# An antibody Fv against a DUF3343 domain protein, one substitution at a time

## The starting design and how it sits

The target is a DUF3343 domain-containing protein from an Oscillospiraceae bacterium, possibly just one domain of it. The binder is an antibody Fv. Every structure and every outcome below was computed, and nothing was measured at the bench.

Target sequence: MQRYCFTFRSITSAMQAQTLLKQAGIPAALMRTPSELRTHGCGYCLSVGEKSYFASESILMQGEKRYQKSYQRTEHGSWQEVEA

Starting binder, heavy and light variable domains: VH: DVQLQESGPSLVKPSQTLSLTCSVTGDSVSYHIWSWIRKFPGNRLEYMGYVAPGDSTGYNPSLKSRISITRDTSKNQYYLDLNSVTTEDTATYYCANLNRFYWGQGTLVTVSA VL: DIVLTQSPATLSVTPGNSVSLSCRASQSISYLLHWYQQKSHESPRLLIKYASKLESGIPSRFSGSGSGTDFTLSINSVETEDFGMYFCQQIKDDLVTFGGGTKLEIK

Modelled complex:
């Protein structure tokens, strides 16, 4: 089962995004961005499950993009960029 | 300006594999989620599945044993393969990026002996 | 699967009158529903996103409402170019589903 994360520059923006996802019935875990992904000041991420990624991406792009990048965790434990 | 264009045969024989190509311009298939949808005679729409980065896929359970969705990032294309078709697979097939609301124009595929 | 049931299947209306189209979900999908129009030989055209947000370039006579399981597309003062098929689509999970459609036709 694959996991996805959306990265944010601030905890405030991450928490706002988490609230939007919660309002849509999508659980998202707020955590520190994995060290291998900490580039250009994105220290926070929201993790969602595979079945929730499609809806989450849609919600967080509503109007304007609310996250910096999104990543997919591979079966080998590394991360691959989904949204550039 | 993003455009999606379906291509492939308009006639396929029963038991064969239906293969379609979606050519994308103005955006990259290396990113985002790319879907296939079909519309049956009688106007019913069916979501078929998607391909995403890392070649991750999700398929409609009703098609899972017969469907494959793949991509070629060097050609900026993604593909539908549907095995063992029957006349019930006659439909107009659309490629789409649903979260960005882009649809191809659709291509009619008839399955007939 | 999340089943979307649209009603009525066919709706006949005289231009100038107003109509409402229903979409009911088999389980709660929050506000994660889009409305499309599709005319013969055309691709679906997005009208309303996220249950109630009018898409840019769509006339203001279209509006959407509802959340959870019951959703409505309203068309005030129907015009002749509005006739065609209308579909709802849910995006709650990665298995997207569509409603069976409502045909809007001239009375």
């Amino acid at each position: 089962m694959q996991r996805y994360c959306f990265t944010f520059r601030s905890i405030t923006s991450a928490m706002q995004a988490q609230t939007l996802l919660k309002q849509a019935g999508i659980p998202a875990a707020l955590m520190r961005t994995p060290s291998e992904l900490r580039t250009h000041g994105c220290g926070y991420c929201l993790s969602v499950g595979e079945k929730s990624y499609f809806a989450s991406e849609s919600i967080l792009m509503q109007g304007e993009k609310r996250y910096q990048k999104s990543y997919q965790r591979t079966e080998h434990g590394s991360w691959q960029e989904v949204e550039a | 300006d993003v455009q999606l264009q379906e291509s492939g045969p308009s006639l396929v024989k029963p038991s064969q594999t239906l293969s379609l190509t979606c050519s994308v311009t103005g955006d990259s298939v290396s990113y985002h989620i790319w879907s296939w949808i079909r519309k049956f005679p009688g106007n019913r729409l069916e979501y078929m599945g998607y391909v995403a980065p890392g070649d991750s896929t999700g398929y409609n359970p009703s098609l899972k044993s017969r469907i494959s969705i793949t991509r070629d990032t060097s050609k900026n294309q993604y593909y539908l393969d549907l095995n063992s078709v029957t006349t019930e697979d006659t439909a107009t097939y659309y490629c789409a990026n649903l979260n960005r609301f882009y649809w191809g124009q659709g291509t009619l595929v008839t399955v007939s002996a | 699967d999340i089943v979307l049931t649209q009603s009525p299947a066919t709706l006949s209306v005289t231009p100038g009158n107003s109509v409402s189209l229903s979409c009911r979900a088999s389980q709660s999908i929050s506000y994660l529903l889009h409305w499309y129009q599709q005319k013969s030989h055309e691709s679906p055209r997005l009208l309303i996103k996220y249950a109630s947000k009018l898409e840019s370039g769509i006339p203001s006579r279209f509006s959407g409402s509802g959340s959870g399981t019951d959703f409505t597309l309203s068309i005030n003062s129907v015009e002749t170019e509005d006739f065609g098929m209308y579909f709802c689509q849910q995006i709650k999970d990665d298995l997207v589903t569509f409603g069976g459609g409502t045909k809007l036709e001239i009375k």

H: and L: mark the binder's chains, and residues without a prefix belong to the target. Numbers run straight along each chain as shown, not in an antibody numbering scheme.

In the starting model, both chains closed around target Phe54, which sits in a helical stretch. H:Ile33, H:Leu98, H:Asn99, L:Ile91 and L:Val96 all packed against its ring. The heavy chain also reached the strand around Val82 and Glu83: H:Tyr31 and H:Pro53 lay on Val82, H:His32 hydrogen-bonded to Glu83, and H:Arg100 formed a salt bridge with Glu83. On the other side, the light chain covered Ala24 with L:Ser30 and L:Tyr31, Ile59 with L:Leu32, and Ser58 and Gln62 with L:Tyr50. L:Asp94 met Lys51 through a backbone-to-backbone hydrogen bond.

Each trial changed one or more residues of the best design so far, called the parent here.

## CDR-L1 beside Ala24

Trial 1 was L:S30F. L:Ser30 sat at the tip of CDR-L1, its small side chain resting on Ala24. The variant scored above the parent and replaced it. L:Phe30 covered Gly25 as well as Ala24, though L:Tyr50 lost its packing on Ser58 and the side chain of L:Lys92 lost its hydrogen bond to the backbone of Ala24. The wider aromatic surface probably made up for those losses.

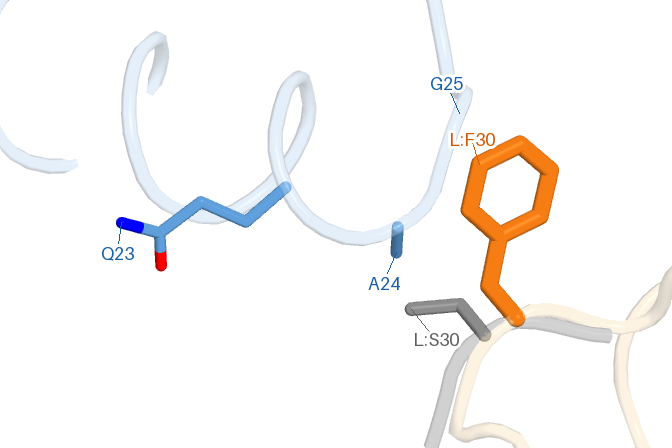
L:S30F beside target Gln23, Ala24 and Gly25, with the old side chain in gray, the new one in orange and the target's residues in blue. The close-ups each come from a single predicted structure, whose polar contacts are dashed; the text counts only contacts that most of the models share.

Trial 2 combined H:H32N, H:L98K and L:I91W. H:His32 paired backbone to backbone with Val82 and also hydrogen-bonded to and packed on Glu83, while H:Leu98 and L:Ile91 both lay on Phe54. The triple variant scored far below the parent, which stayed in place. The model could not place it reliably, so there are no new contacts to read. One likely cost was the charged lysine, which took the place of an apolar leucine facing an aromatic ring.

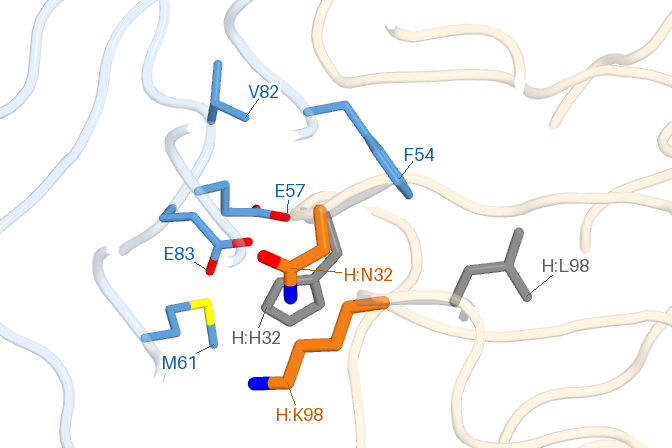
H:H32N and H:L98K, laid onto the earlier design's pose, with target Phe54, Glu57, Met61, Val82 and Glu83.

Trial 3 brought together H:S56N, L:F30W and L:L32N. H:Ser56 only grazed Gln72, L:Phe30 covered Ala24 and Gly25, and L:Leu32 packed on Ala24 and Ile59. Far below the parent was where this one scored, again without a trustworthy pose, and it was dropped. Polar asparagine is a poor substitute for leucine against Ala24 and Ile59, which may be part of the reason.

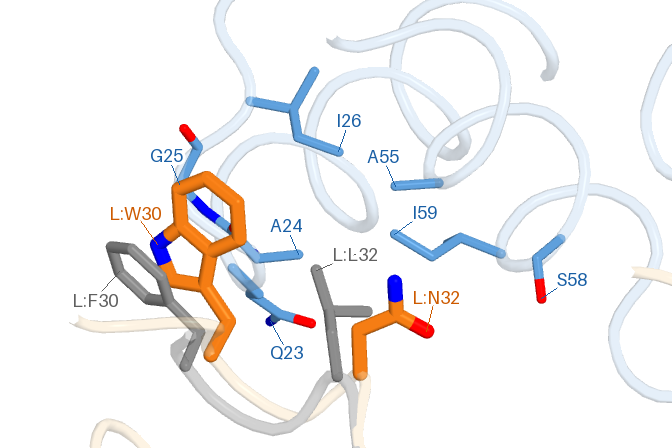
L:F30W and L:L32N, laid onto the earlier design's pose, near target Gln23, Ala24, Gly25, Ile26, Ala55, Ser58 and Ile59.

Trial 4 made four light-chain substitutions: L:L32F, L:Y50E, L:I91D and L:D94E. L:Leu32 touched Ala24 and Ile59. L:Tyr50 hydrogen-bonded to both the backbone and side chain of Ser58 and packed on Gln62. L:Ile91 lay on Phe54, and L:Asp94 held and packed on Lys51. The combination scored far below the parent, with its binding mode left undefined, and the parent was kept. L:I91D would turn a negative charge toward the Phe54 ring, a plausible contributor, though nothing here isolates it.

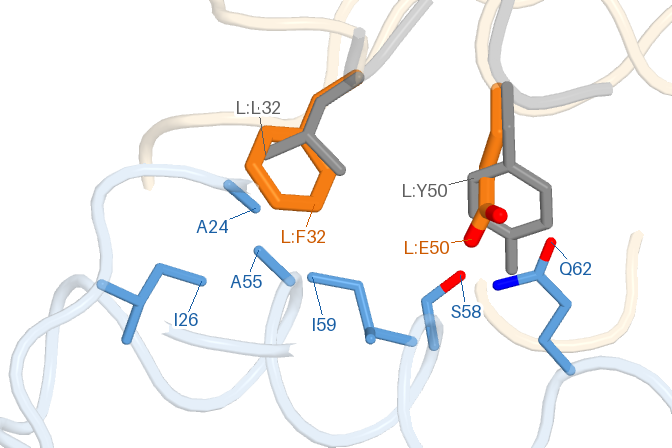
L:L32F and L:Y50E, laid onto the earlier design's pose, near target Ala24, Ile26, Ala55, Ser58, Ile59 and Gln62.

## CDR-L3 at Lys51, and the L1 tip

Trial 5 was L:D93E alone. L:Asp93, in CDR-L3, made only a glancing contact with Lys51. The variant scored level with the parent and was not carried forward. L:Glu93 still just grazed Lys51. Elsewhere, H:Tyr50 gained packing on Phe54, and the side chain of L:Asp94 picked up a hydrogen bond to the backbone of Tyr53 along with packing on that residue. Since the substitution kept the negative charge, a small effect is unsurprising.

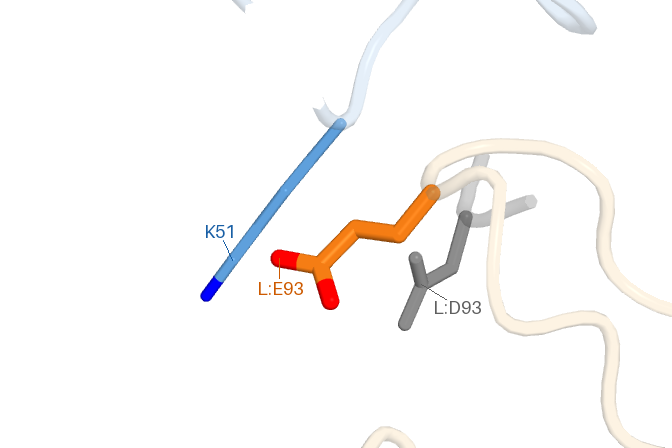
L:D93E next to target Lys51.

Trial 6 joined H:S56M, L:F30H and L:Y31H. H:Ser56 skimmed Gln72, L:Phe30 covered Ala24 and Gly25, and L:Tyr31 packed on Gln23 and Ala24. The result scored far below the parent, which remained the reference. No dependable placement came out of the model. Methionine would set an apolar side chain beside polar Gln72, which is one possible cost, but the three changes cannot be separated.

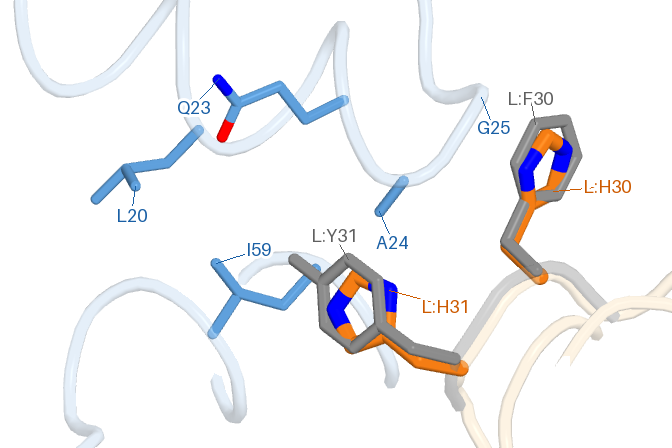
L:F30H and L:Y31H near target Leu20, Gln23, Ala24, Gly25 and Ile59.

Trial 7 tested L:F30W, L:Y31E and L:D93G. The first two positions had the same contacts as before, with Ala24 at the center, and L:Asp93 lightly touched Lys51. Once more the variant scored far below the parent and was set aside, its pose too uncertain to interpret. L:D93G removed a negative charge close to a lysine, which may have contributed.

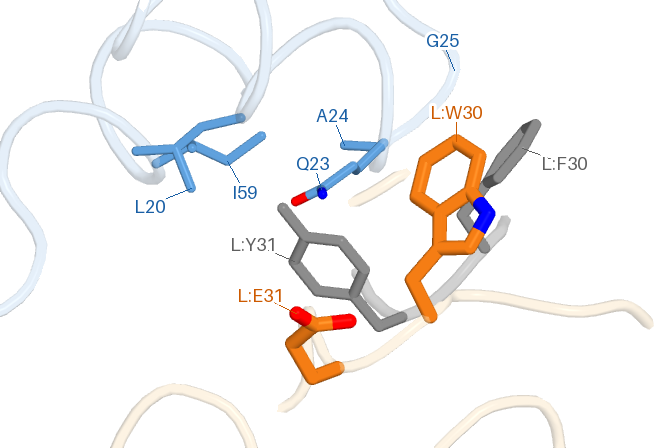
L:F30W and L:Y31E near target Leu20, Gln23, Ala24, Gly25 and Ile59.

## CDR-H3 over Phe54 and Glu57

Trial 8 changed both chains: H:Y31S, H:N99Q, L:D94L and L:L95P. H:Tyr31 packed on Glu81 and Ala84. H:Asn99 packed on Phe54 and Ser58, and its side chain hydrogen-bonded to the backbone of Phe54 and to Glu57. L:Asp94 had its backbone pairing with Lys51 and packed on it, while L:Leu95 had no lasting target contact. This variant scored above the parent and became the new one. H:Gln99 kept its packing and hydrogen-bonded to Glu57 and Ser58. L:Leu94 kept the backbone pairing but now packed on Phe54. H:Ser31 only brushed Ala84, and L:Pro95 touched nothing steadily. L:Lys92 gained packing on Gly25 and a side-chain hydrogen bond to its backbone, whereas H:His32 lost its contacts with Val82 and Glu83. Extra apolar cover on Phe54 from L:Leu94 is a reasonable guess at the cause, but the four changes came as a set.

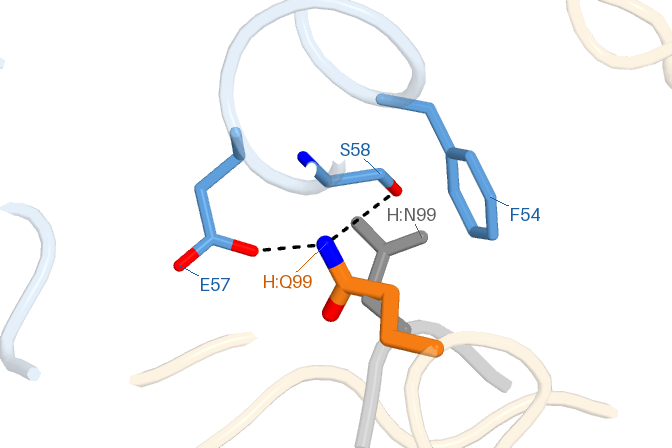
H:N99Q near target Phe54, Glu57 and Ser58.

Trial 9 paired H:Q99R with L:L94D. H:Gln99 had the contacts just described, with Phe54, Ser58 and Glu57, and L:Leu94 packed on Phe54 while pairing with the Lys51 backbone. The pair scored below the parent and was not kept. H:Arg99 formed a salt bridge with Glu57 and packed on Glu57 and Met61, and L:Asp94 packed on Lys51 without the backbone bond. Both residues had let go of Phe54, and the new salt bridge probably did not repay that.

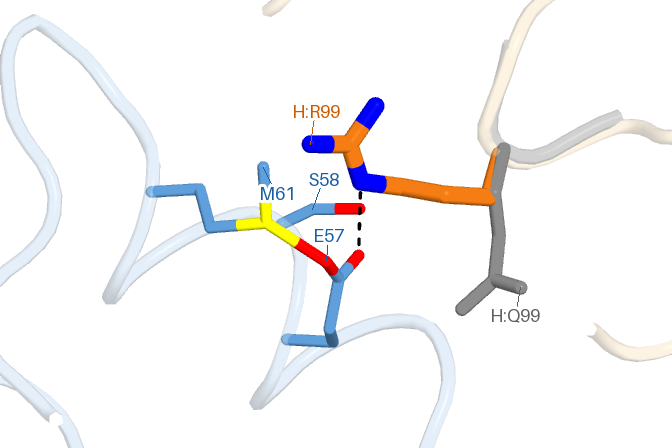
H:Q99R near target Glu57, Ser58 and Met61, with the old binder laid onto the new pose.

Trial 10 combined H:S56D with L:Y31N. H:Ser56 hydrogen-bonded to Gln72, and L:Tyr31 packed on Ala24. The double variant scored far below the parent, so the parent stood. With no settled pose, the contacts cannot say whether the charge added at H:56 or the ring lost at L:31 mattered more.

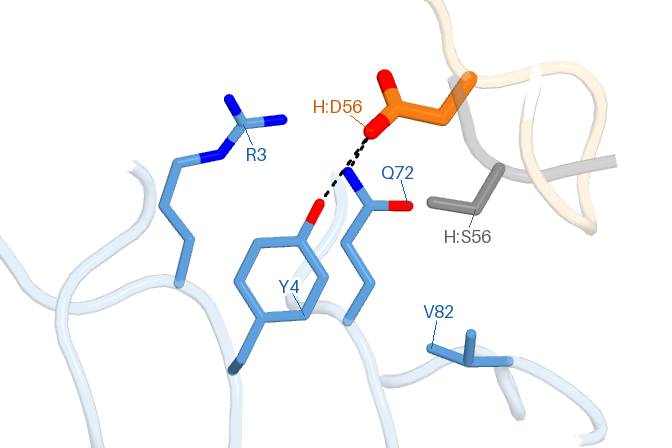
H:S56D near target Arg3, Tyr4, Gln72 and Val82.

Trial 11 put in H:S30D, H:I33V, H:Q99P and L:Y31L. H:Ser30 had no steady partner, H:Ile33 packed on Phe54, H:Gln99 bridged Phe54, Glu57 and Ser58, and L:Tyr31 lay on Ala24. Scoring came out far below the parent, and none of the four was retained. The complex could not be modelled with confidence. Proline at H:99 has no side-chain amide to hydrogen-bond with Glu57 and Ser58, a likely part of the problem.

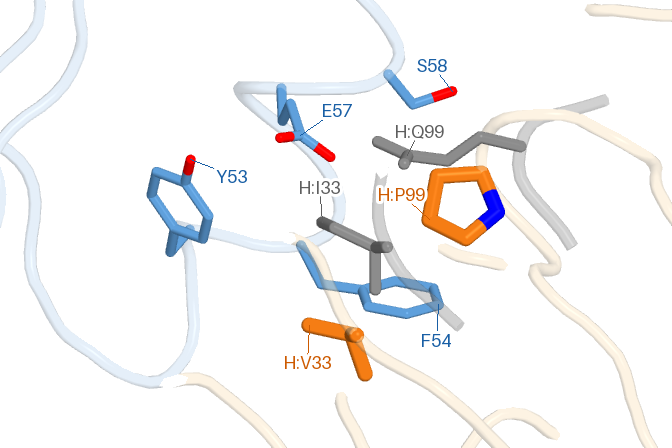
H:Q99P and H:I33V near target Tyr53, Phe54, Glu57 and Ser58.

## The Lys51 edge and the rim of Phe54

Trial 12 returned to L:D93E, now in a different parent, where L:Asp93 packed on Lys51. This time the substitution scored above the parent and was carried forward. L:Glu93 made a lighter contact with Lys51 than L:Asp93 had, so the contacts do not explain the gain. The same substitution had scored level in the earlier background, a reminder that an effect can depend on its surroundings.

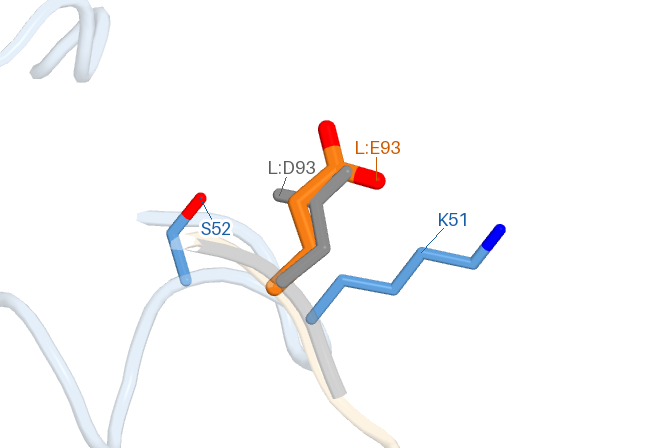
L:D93E near target Lys51 and Ser52.

Trial 13 altered four light-chain positions, with L:F30S, L:Y31M, L:I91T and L:L94R. L:Phe30 packed on Ala24 and Gly25, L:Tyr31 on Ala24, and L:Ile91 on Phe54. L:Leu94 packed on Lys51 and Phe54 and kept its backbone pairing with Lys51. The variant scored far below the parent and was discarded, with no firm binding mode predicted. Arginine at L:94 would bring a second positive charge up to Lys51, which probably did not help.

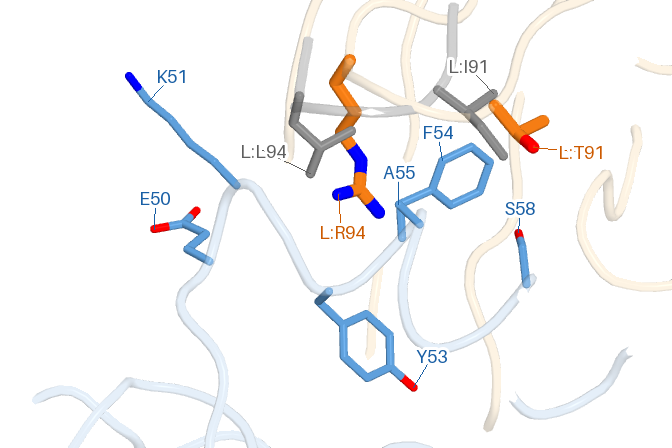
L:L94R and L:I91T near target Glu50, Lys51, Tyr53, Phe54, Ala55 and Ser58.

Trial 14 introduced H:I33S, H:Y50Q, H:T57W and L:Y50D. H:Ile33 packed on Tyr53, H:Tyr50 grazed Tyr4, H:Thr57 had no lasting contact, and L:Tyr50 packed on Gln62. Taken together, the changes scored level with the parent, which was kept. H:Trp57 packed on Tyr4 and Tyr53, and H:Gln50 on Phe54, but H:Ser33 only grazed Glu57 and L:Asp50 only grazed Gln62. H:His32 gained packing on Met61 and L:Glu93 on Lys51, while H:Ser56 lost its hydrogen bond to Gln72. The large new tryptophan surface may have offset the contacts given up.

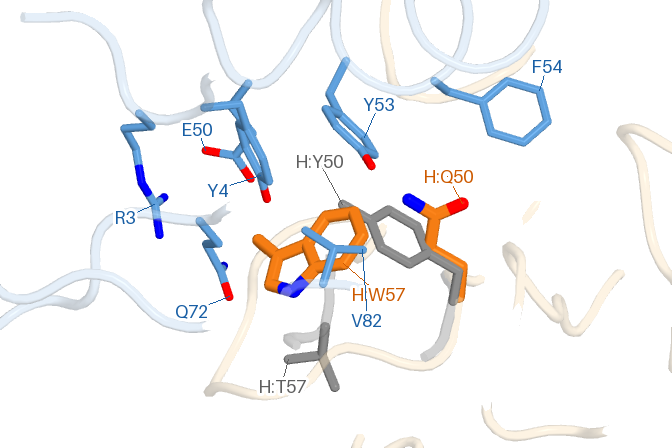
H:T57W and H:Y50Q near target Arg3, Tyr4, Glu50, Tyr53, Phe54, Gln72 and Val82, with the old binder laid onto the new pose.

## The L1 tip again, and CDR-H2 at Glu50

Trial 15 was L:F30T with L:Y31K. L:Phe30 packed on Ala24 and Gly25, and L:Tyr31 on Ala24. The pair scored above the parent and took its place. L:Thr30 still packed on Ala24, but L:Lys31 had no steady contact. H:Ile33 gained packing on Tyr4 and Val82, and H:Tyr50 on Glu50. Against that, the H:Gly54 backbone lost a hydrogen bond to Gln80, L:Leu32 lost Ala24, and L:Ile91 lost Phe54. This mixed picture does not account for the improvement, though it does suggest that a large ring at L:30 was not essential.

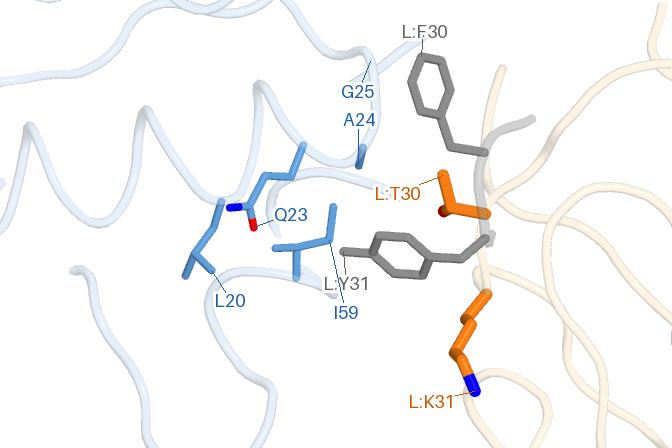
L:F30T and L:Y31K near target Leu20, Gln23, Ala24, Gly25 and Ile59.

Trial 16 consisted of H:G58N, L:K31Y and L:V96L. H:Gly58 grazed Glu50, L:Lys31 touched nothing steadily, and L:Val96 packed on Phe54. The variant scored above the parent and was carried forward. H:Asn58 hydrogen-bonded to Glu50, L:Tyr31 was back on Ala24, and L:Leu96 stayed on Phe54. The side chain of L:Thr30 gained a hydrogen bond to the backbone of Ala24, and the H:Gly54 backbone regained its bond to Gln80. H:His32 exchanged its earlier contacts with Val82 and Glu83 for a hydrogen bond from its own backbone to Glu83. A polar amide facing Glu50 probably helped, but its share cannot be separated from the other two.

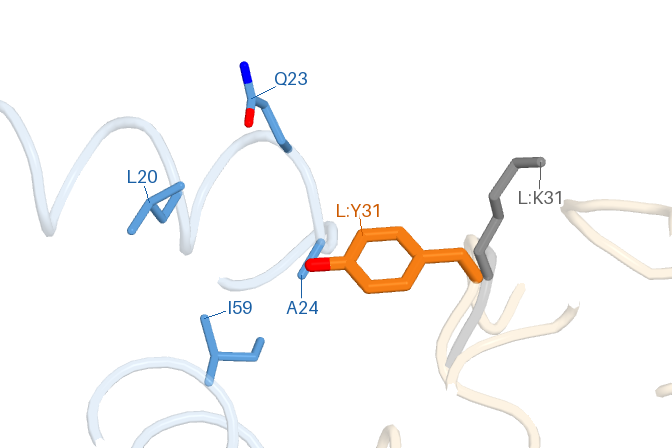
L:K31Y near target Leu20, Gln23, Ala24 and Ile59, with the old binder laid onto the new pose.

Trial 17 tried H:P53H, H:T57D, H:L98I and L:L96I. H:Pro53 packed on Val82, H:Thr57 had no steady partner, and H:Leu98 and L:Leu96 both packed on Phe54. The set scored below the parent and was not adopted. H:His53 stayed on Val82 and H:Asp57 grazed Arg3 and Glu50, but H:Ile98 lost steady contact and L:Ile96 only skimmed Phe54. Hydrogen bonds from H:His32 to Glu83, H:Gly54 to Gln80 and H:Asn58 to Glu50 also disappeared. Weaker cover of Phe54 is the likeliest reason.

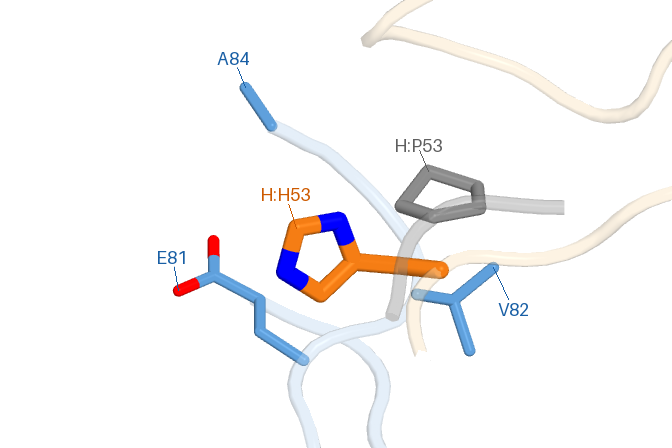
H:P53H near target Glu81, Val82 and Ala84, with the old binder laid onto the new pose.

## The best design

The variant from trial 16 finished as the best, scoring far above the starting design, with a confidently predicted interface. It differs from the start by H:Y31S, H:G58N, H:N99Q, L:S30T, L:D93E, L:D94L, L:L95P and L:V96L.

Best binder, heavy and light variable domains: VH: DVQLQESGPSLVKPSQTLSLTCSVTGDSVSSHIWSWIRKFPGNRLEYMGYVAPGDSTNYNPSLKSRISITRDTSKNQYYLDLNSVTTEDTATYYCANLQRFYWGQGTLVTVSA VL: DIVLTQSPATLSVTPGNSVSLSCRASQSITYLLHWYQQKSHESPRLLIKYASKLESGIPSRFSGSGSGTDFTLSINSVETEDFGMYFCQQIKELPLTFGGGTKLEIK

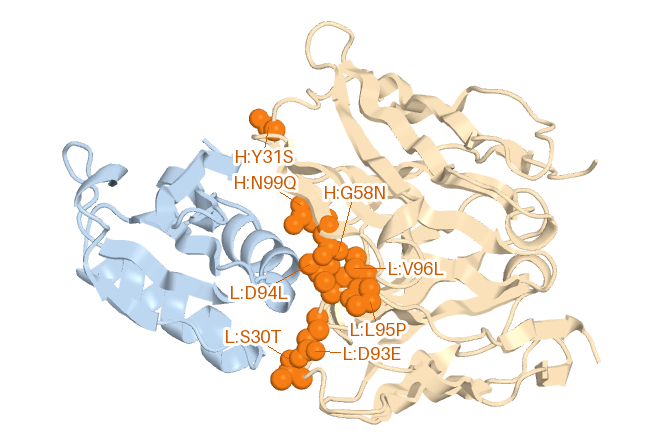
The whole final complex, with the target in pale blue, the binder in pale orange and the side chains that differ from the start as orange spheres.

## What this target wants from a binder

The predictions favor building around Phe54. H:Leu98, L:Ile91, L:Leu94 and L:Leu96 surround it in the best model, and apolar side chains suit all four places. Charged or polar replacements there appeared only in combinations that scored below or far below the parent. Shape seems to count too, since isoleucine at H:98 and L:96 gave up contact, although those two changes came together with others.

At H:99, a side chain that can both pack on Phe54 and hydrogen-bond nearby looks best. Glutamine did this, while arginine favored Glu57 at the expense of Phe54, and proline came in a set that scored far below.

Around Ala24, L:Tyr31 and L:Leu32 provide the cover, with L:Thr30 adding a hydrogen bond. L:30 is tolerant to a degree, as phenylalanine and threonine both appeared in designs that moved forward. Lysine at L:31 did too, so tyrosine there is favored but not strictly required.

Near Lys51, the predictions favor keeping an acidic residue at L:93 and avoiding added positive charge at L:94. On the heavy chain, H:Ser56 is best left alone: asparagine, methionine and aspartate there all came in combinations that scored far below, though none was tested by itself. H:Asn58 offers Glu50 a polar partner, and H:Pro53 rests well on Val82.

The broader lesson is to protect the apolar cover on Phe54 first, then add polar contacts around its edge. A new salt bridge or hydrogen bond is expected to help only if it does not pull that cover away.